# Designing a minibinder for a DUF6998 domain-containing protein

The target is a DUF6998 domain-containing protein from Flavobacteriales.

Target sequence: MKAEELQQTIRELWGIVRKLEDNYKKDNRKFTVDGHLLGSIGEVYAKEKFNLELLKNSEKRHDAIDPATNKKYQIKITQRNKVGLSSEPDNLIVIKIKESGLPVISYKGCGKIVWESIKHKKGKQKFISINQLSVLKQNV

Starting binder: NPSEEYKKYLIDHVKSGKFQGFSKETQIRILQAEYVNALEEKAEGKDNGYDPELLEELIKALQ

Folding the sequences together gives this model.
């Protein structure tokens, strides 16, 4: 599936989710795309957009490799304003999905600079905001 | 206590060259990203011990 077709499929999925939320609003139920589904959407979108090869699930720090450069990427996706890292990736892709289902590339680049800015934070999961990533993206 | 640990971390990394392998420009960007984080935490009403004044001083010291 080409990246443009995949983007349209993702937007259609968000449309279905929104329809469920609207029809059951008074029941206070959540239909949020999260977990494995959201993670897999992020990985396949990055794969198609950047011509990456997805790594086996046994790979611990990285989700994909670029066969043209041999660079490994960890792929993060969020519907919020922050993403969490538990280790330093070689390279990082961060995708924000807008409320419409539109995926936006918030960061693509070196993982070391990102990890260096957050590794001091308390806890195993260390969070970085979309705004912080924007600052680190510049002049990399 | 957490704010002391964070301040020591920043000072040690700037003074010790723990940011080894980064250019001066890249070290400044890391501190600027920390400054953005400090402002965001303050705007959310969180007190996690971030110090925007210290971050500004360290940025100036690298320039």
């Amino acid at each position: 599936m080409k990246a443009e077709e995949l983007q349209q499929t993702i937007r259609e999925l968000w449309g279905i989710v929104r329809k469920l939320e609207d029809n059951y609003k008074k029941d206070n139920r959540k239909f949020t795309v999260d977990g494995h589904l959201l993670g897999s959407i992020g990985e396949v979108y990055a794969k198609e957009k950047f011509n990456l090869e997805l790594l086996k699930n046994s790979e611990k720090r990285h989700d994909a490799i670029d066969p043209a450069t041999n660079k490994k990427y960890q792929i993060k996706i969020t519907q919020r304003n922050k993403v969490g890292l538990s280790s330093e990736p070689d390279n990082l892709i961060v995708i924000k999905i807008k409320e419409s289902g539109l995926p936006v590339i918030s960061y693509k680049g070196c993982g070391k600079i990102v990890w260096e800015s957050i590794k001091h934070k308390k806890g195993k999961q260390k969070f970085i905001s979309i705004n912080q990533l924007s600052v680190l993206k510049q002049n990399v | 206590n957490p704010s002391e640990e964070y301040k020591k971390y920043l000072i040690d990394h700037v003074k010790s060259g723990k940011f080894q392998g980064f250019s001066k420009e890249t070290q400044i960007r890391i501190l600027q990203a920390e400054y953005v984080n400090a402002l965001e935490e303050k705007a959310e009403g969180k007190d996690n011990g971030y110090d925007p004044e210290l971050l500004e001083e360290l940025i100036k010291a690298l320039q």

Every structure and binding outcome here is computed rather than measured.

## Helix 3 and its neighbours

Q: In round 1, what is the expected effect of V36H/E44W on binding?

A: Binding is expected to weaken, so the starting design remains the baseline. On binder helix 3, V36 rests against target N131 and Q132, while E44 only grazes target N81 and K82. With larger rings at both positions, the binder has no reliable predicted placement, and either change could be responsible.

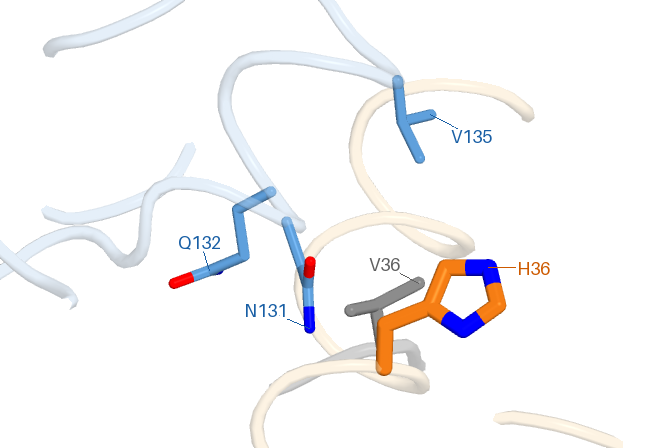
V36H near target N131, Q132 and V135, with the old side chain gray, the new one orange and target residues blue. Only one of the repeated predictions is pictured each time, with dashes for its possible hydrogen bonds; the text goes by what most predictions agree on, which may be fewer bonds.

Q: Is Y6L/T26Y worth keeping?

A: No, predicted binding declines. Binder Y6, on helix 1, lies against target H120, and T26, on helix 3, meets target I113. Losing one aromatic ring or fitting in the other may be costly, but the variant's pose is too uncertain to tell.

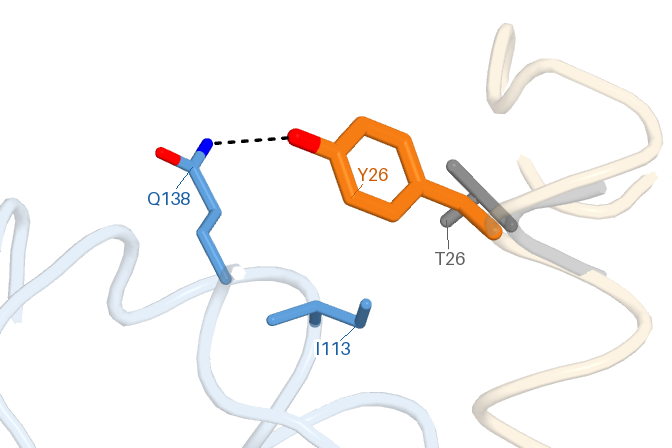
T26Y with target I113 and Q138.

Q: Does E34P/E40K enhance binding?

A: No, modelled binding diminishes, with no dependable pose. On helix 3, binder E34 hydrogen-bonds to target H120, and E40 to target S129 and N131. Proline tends to disrupt helices, and lysine's side chain cannot accept hydrogen bonds, so both changes are plausible causes.

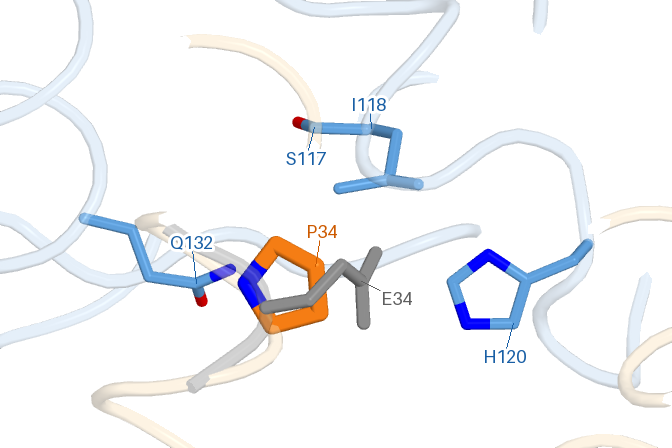
E34P overlaid on the baseline pose, with target S117, I118, H120 and Q132.

Q: How does R29A/K46H affect the favourability of binding?

A: It is predicted to stay about the same, and the baseline stands. Binder R29, on helix 3, skims target I113, V135, L136 and Q138, whereas alanine settles against target N139. The loop change K46H removes a positive charge near target K82 and makes no lasting contact. Binder F19 also loses its packing with target E116, so small gains and losses may cancel.

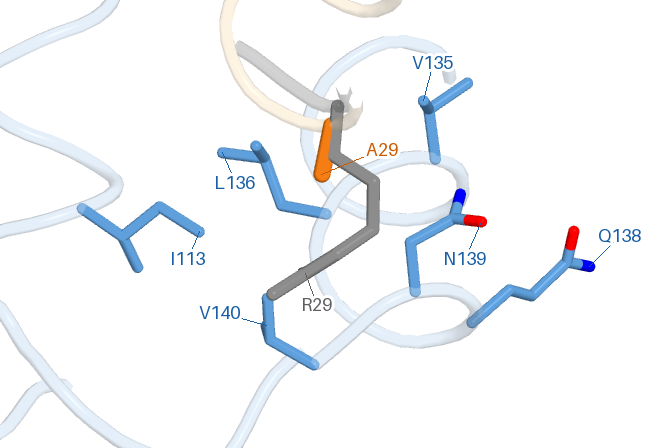
R29A with target I113, V135, L136, Q138, N139 and V140.

Q: Is E44F likely to gain or lose affinity?

A: It is predicted to lose affinity. Binder E44 hardly reaches target N81 and K82, yet phenylalanine leaves the docking uncertain. Glutamate may offer a longer-range attraction to the lysine that neither this ring nor the earlier tryptophan can supply.

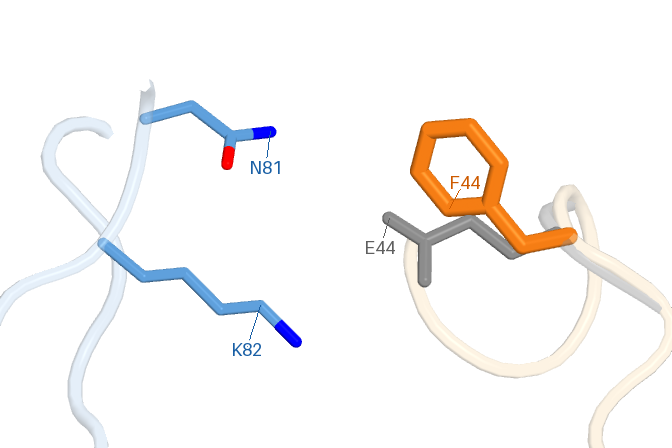
E44F with target N81 and K82.

Q: What should we expect from K18S/Q32K?

A: Weaker binding is expected. Binder K18, on helix 2, only brushes target E116, as Q32 on helix 3 does target V135. The variant has no clear placement, and such faint contacts do not explain the loss.

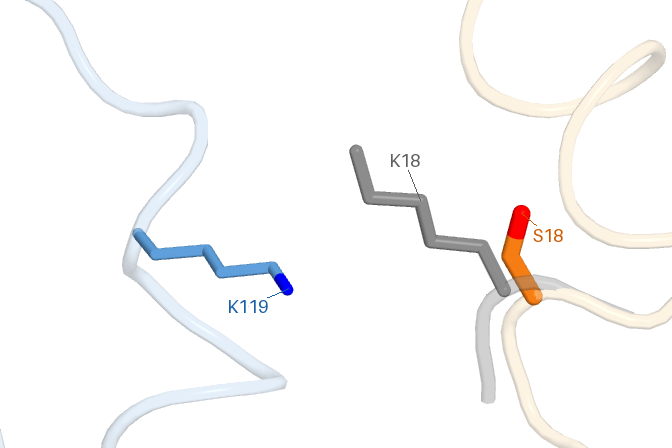
K18S overlaid on the baseline pose, with target K119.

Q: Would V36E be worth adopting?

A: No, computed binding falls, and no reliable pose emerges. Binder V36 fits a compact, nonpolar side chain against target N131 and Q132. Partly burying a charge there is probably costly, and a preference for valine would also fit round 1.

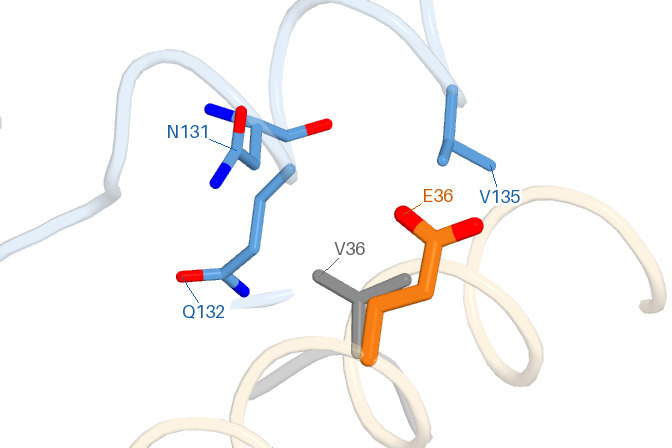
V36E overlaid on the baseline pose, with target N131, Q132 and V135.

Q: Is binding stronger with Q32E/E40D?

A: No, it is predicted to be weaker. Q32E adds a charge near nonpolar target V135, while E40D keeps its charge but shortens the reach toward target S129 and N131. Either could matter, and the new contacts cannot be read with confidence.

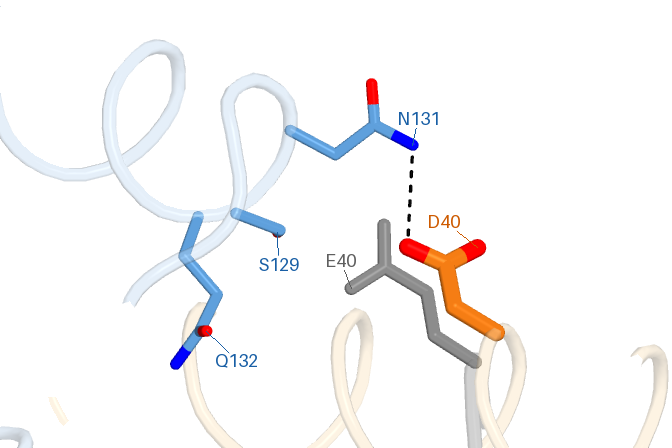
E40D with target S129, N131 and Q132.

## Helix 2 and the loop after helix 3

Q: Does K18F/E40Q make binding more or less favourable?

A: Predicted favourability goes down, and the pose is unresolved. The binder gives up a positive charge near target E116 and a negative one facing target S129 and N131. Glutamine may be a weaker hydrogen-bond partner than glutamate, but this round cannot separate the changes.

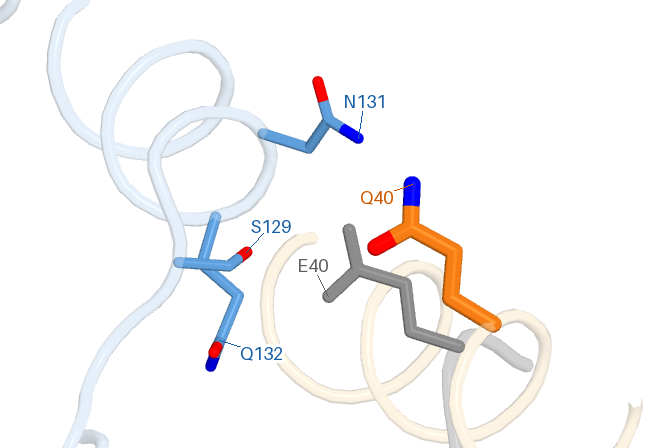
E40Q overlaid on the baseline pose, with target S129, N131 and Q132.

Q: Which way is affinity likely to move with K18R?

A: It is predicted to rise, and K18R joins the baseline. Where lysine brushes target E116, arginine sits near target K119, another positive charge. Binder E34 also loses its hydrogen bond to target H120. These contacts do not account for the gain.

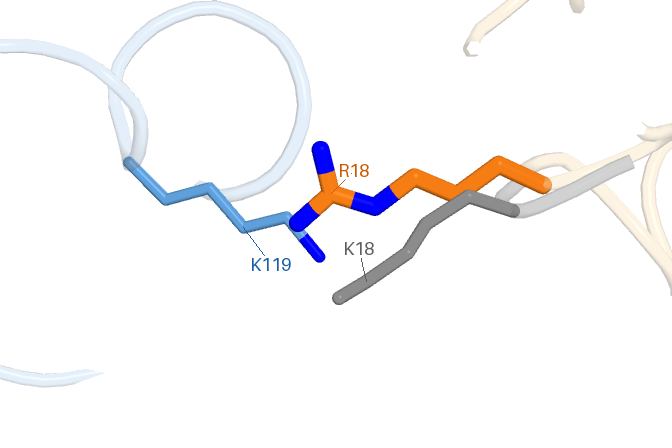
K18R with target K119.

Q: What effect is G17P/N48E expected to have?

A: Binding is expected to weaken greatly, with no trustworthy pose. Neither binder G17, in helix 2, nor N48, in the loop after helix 3, keeps a target contact. The damage may lie in the binder's own shape, since proline cannot adopt many of glycine's backbone angles.

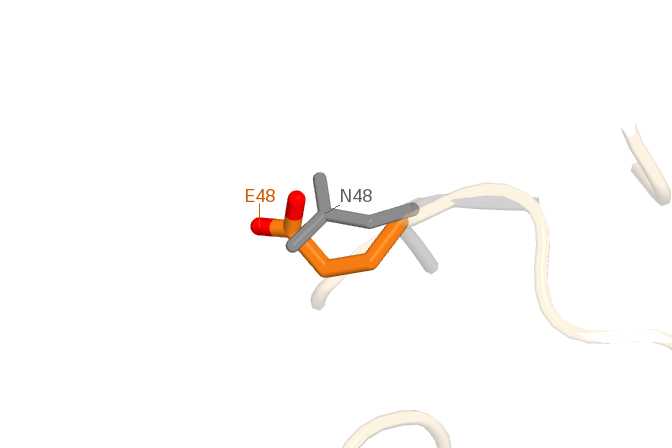
N48E overlaid on the baseline pose, with no target residue close enough to draw.

Q: Does T26I/N48E earn a place in the design?

A: No, modelled binding declines. Isoleucine makes binder position 26 more hydrophobic beside target I113, a reasonable chemical match, while N48E adds charge to the loop. The placement is uncertain, and this pair alone cannot assign the loss.

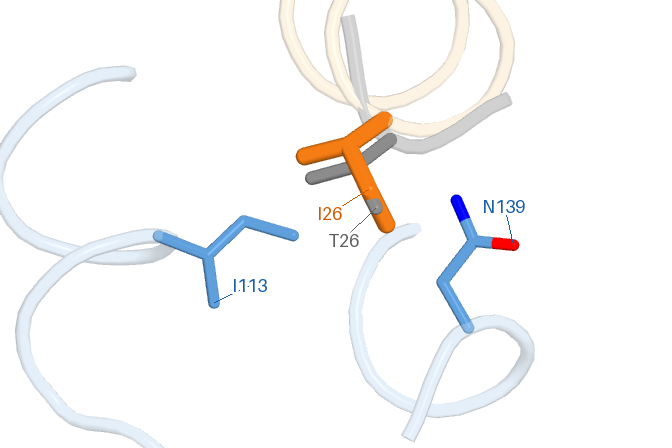
T26I with target I113 and N139.

Q: Does N48E by itself enhance binding?

A: No, predicted binding diminishes. Neither side chain holds a target contact, but binder V36 loses its packing against target Q132, suggesting an indirect effect through the loop. N48E could therefore explain the previous round, while the steeper fall before that hints at an added cost from G17P.

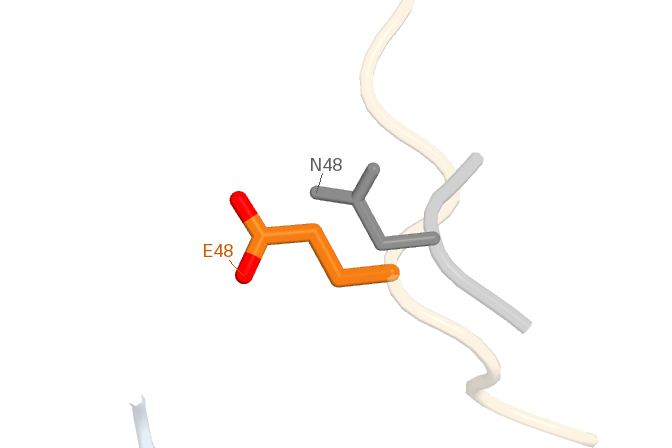
N48E, with no target residue within drawing range.

## The patch around target H120 and K121

Q: How does the favourability of binding respond to N37D/E40V?

A: It drops sharply in the prediction. Binder N37, on helix 3, hydrogen-bonds to target K121 and leans on target Q132. Aspartate replaces its neutral amide with a charge, and valine cannot make E40's hydrogen bonds to target S129 and N131. With no clear pose, either change could be at fault.

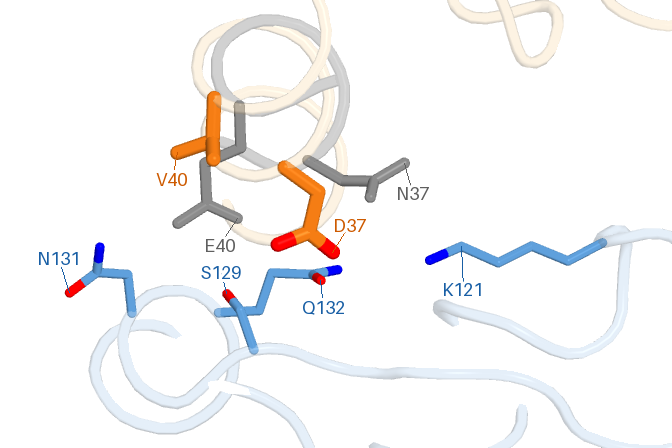
N37D/E40V overlaid on the baseline pose, with target K121, S129, N131 and Q132.

Q: Should Y50D gain or lose affinity?

A: A large loss is predicted, with no settled placement. The binder's loop residue Y50 makes only glancing contact with target H120 and K121, too little to explain this. Its ring may support the binder's local structure in a way that a small, charged aspartate cannot.

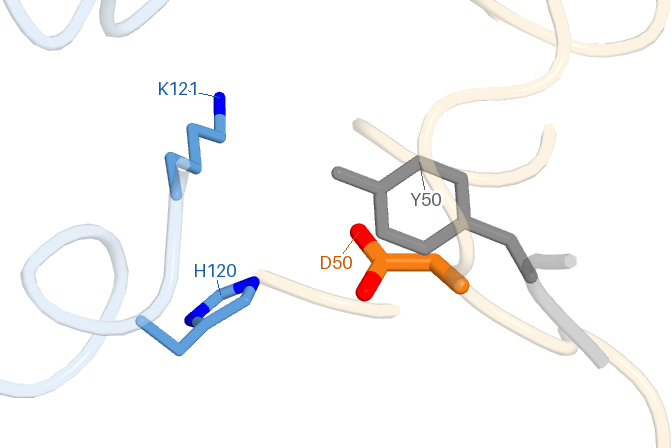
Y50D overlaid on the baseline pose, with target H120 and K121.

Q: What is N37E expected to do to binding?

A: It is expected to weaken it severely. Glutamate could in principle pair with target K121, yet no convincing pose appears. The space by target K121 and Q132 may need asparagine's short, neutral amide, which would also fit the N37D/E40V result.

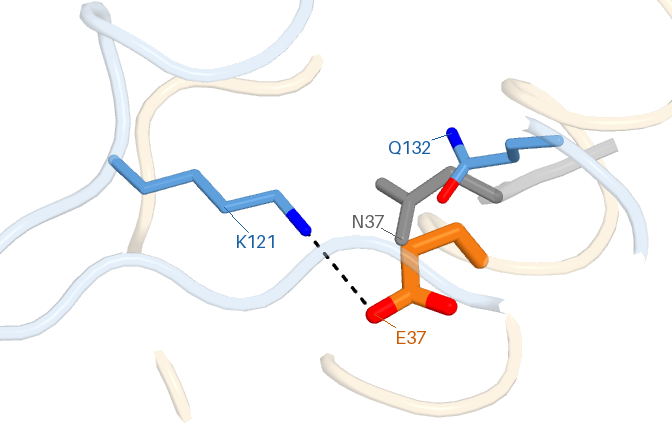
N37E with target K121 and Q132.

## The target helix bearing I113 and E116

Q: Is H13K worth keeping?

A: Yes, predicted binding improves greatly, and H13K joins K18R in the baseline. On binder helix 1, histidine scarcely reaches target E116. Lysine lies along that residue, forms a salt bridge with it and hydrogen-bonds to its backbone. Its length and charge seem to outweigh the lost packing between binder A33 and target V135.

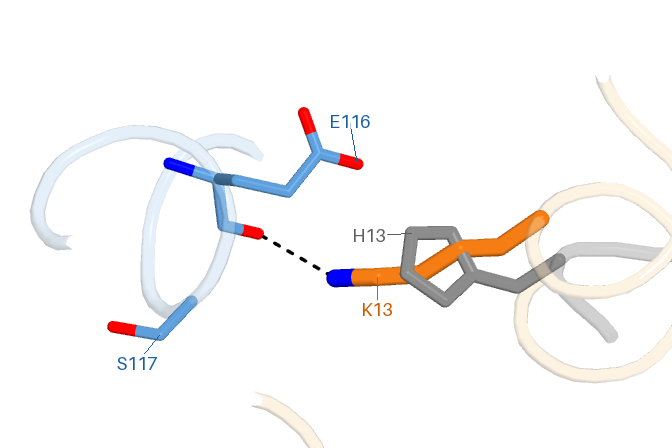
H13K with target E116 and S117.

Q: Is binding enhanced by T26I/L58F?

A: Yes, modelled binding is enhanced, and both changes enter the baseline. Binder I26 keeps threonine's contact with target I113 and adds packing against target Q138. Position 58, on binder helix 4, has no lasting target contact before or after, while binder Y50 now rests on target H120. Better hydrophobic packing at the interface or within the binder could be responsible, so neither change gets sole credit.

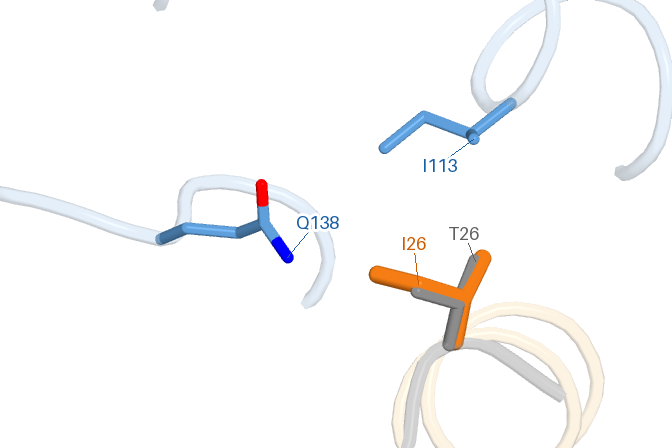
T26I with target I113 and Q138.

## The whole interface

The best design carries H13K/K18R/T26I/L58F. It is predicted to bind far better than the start, with a confidently modelled interface.

Final binder: NPSEEYKKYLIDKVKSGRFQGFSKEIQIRILQAEYVNALEEKAEGKDNGYDPELLEEFIKALQ

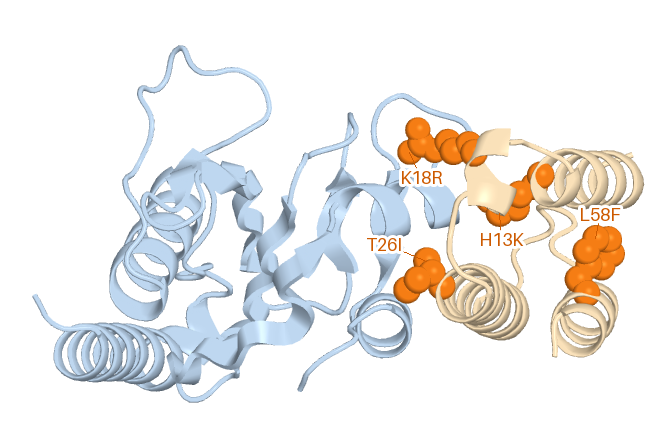
The final complex, with the target pale blue, the binder pale orange and the H13K/K18R/T26I/L58F side chains as orange spheres.

The predictions favour long, positive side chains around target E116. Lysine at binder position 13 is the clearest case, and in the final model binder R18 also forms salt bridges with target E88 and E116. Nearby, they favour hydrophobic cover for target I113 from binder F22, I26 and I30, and aromatic rings around target H120 from binder Y6, Y9 and Y50.

Along binder helix 3, the favoured pattern is compact, nonpolar A33 and V36 beside target Q132, neutral N37 bonding to target K121, and E40 reaching target S129 and N131, although E40 is only ever changed in pairs. The predictions argue against glutamate at binder positions 36, 37 and 48, aspartate at 50, an aromatic ring at 44 and, less certainly, proline in the helices. Above all, they favour keeping binder N37 and Y50 while giving target E116 a positive partner that can reach it.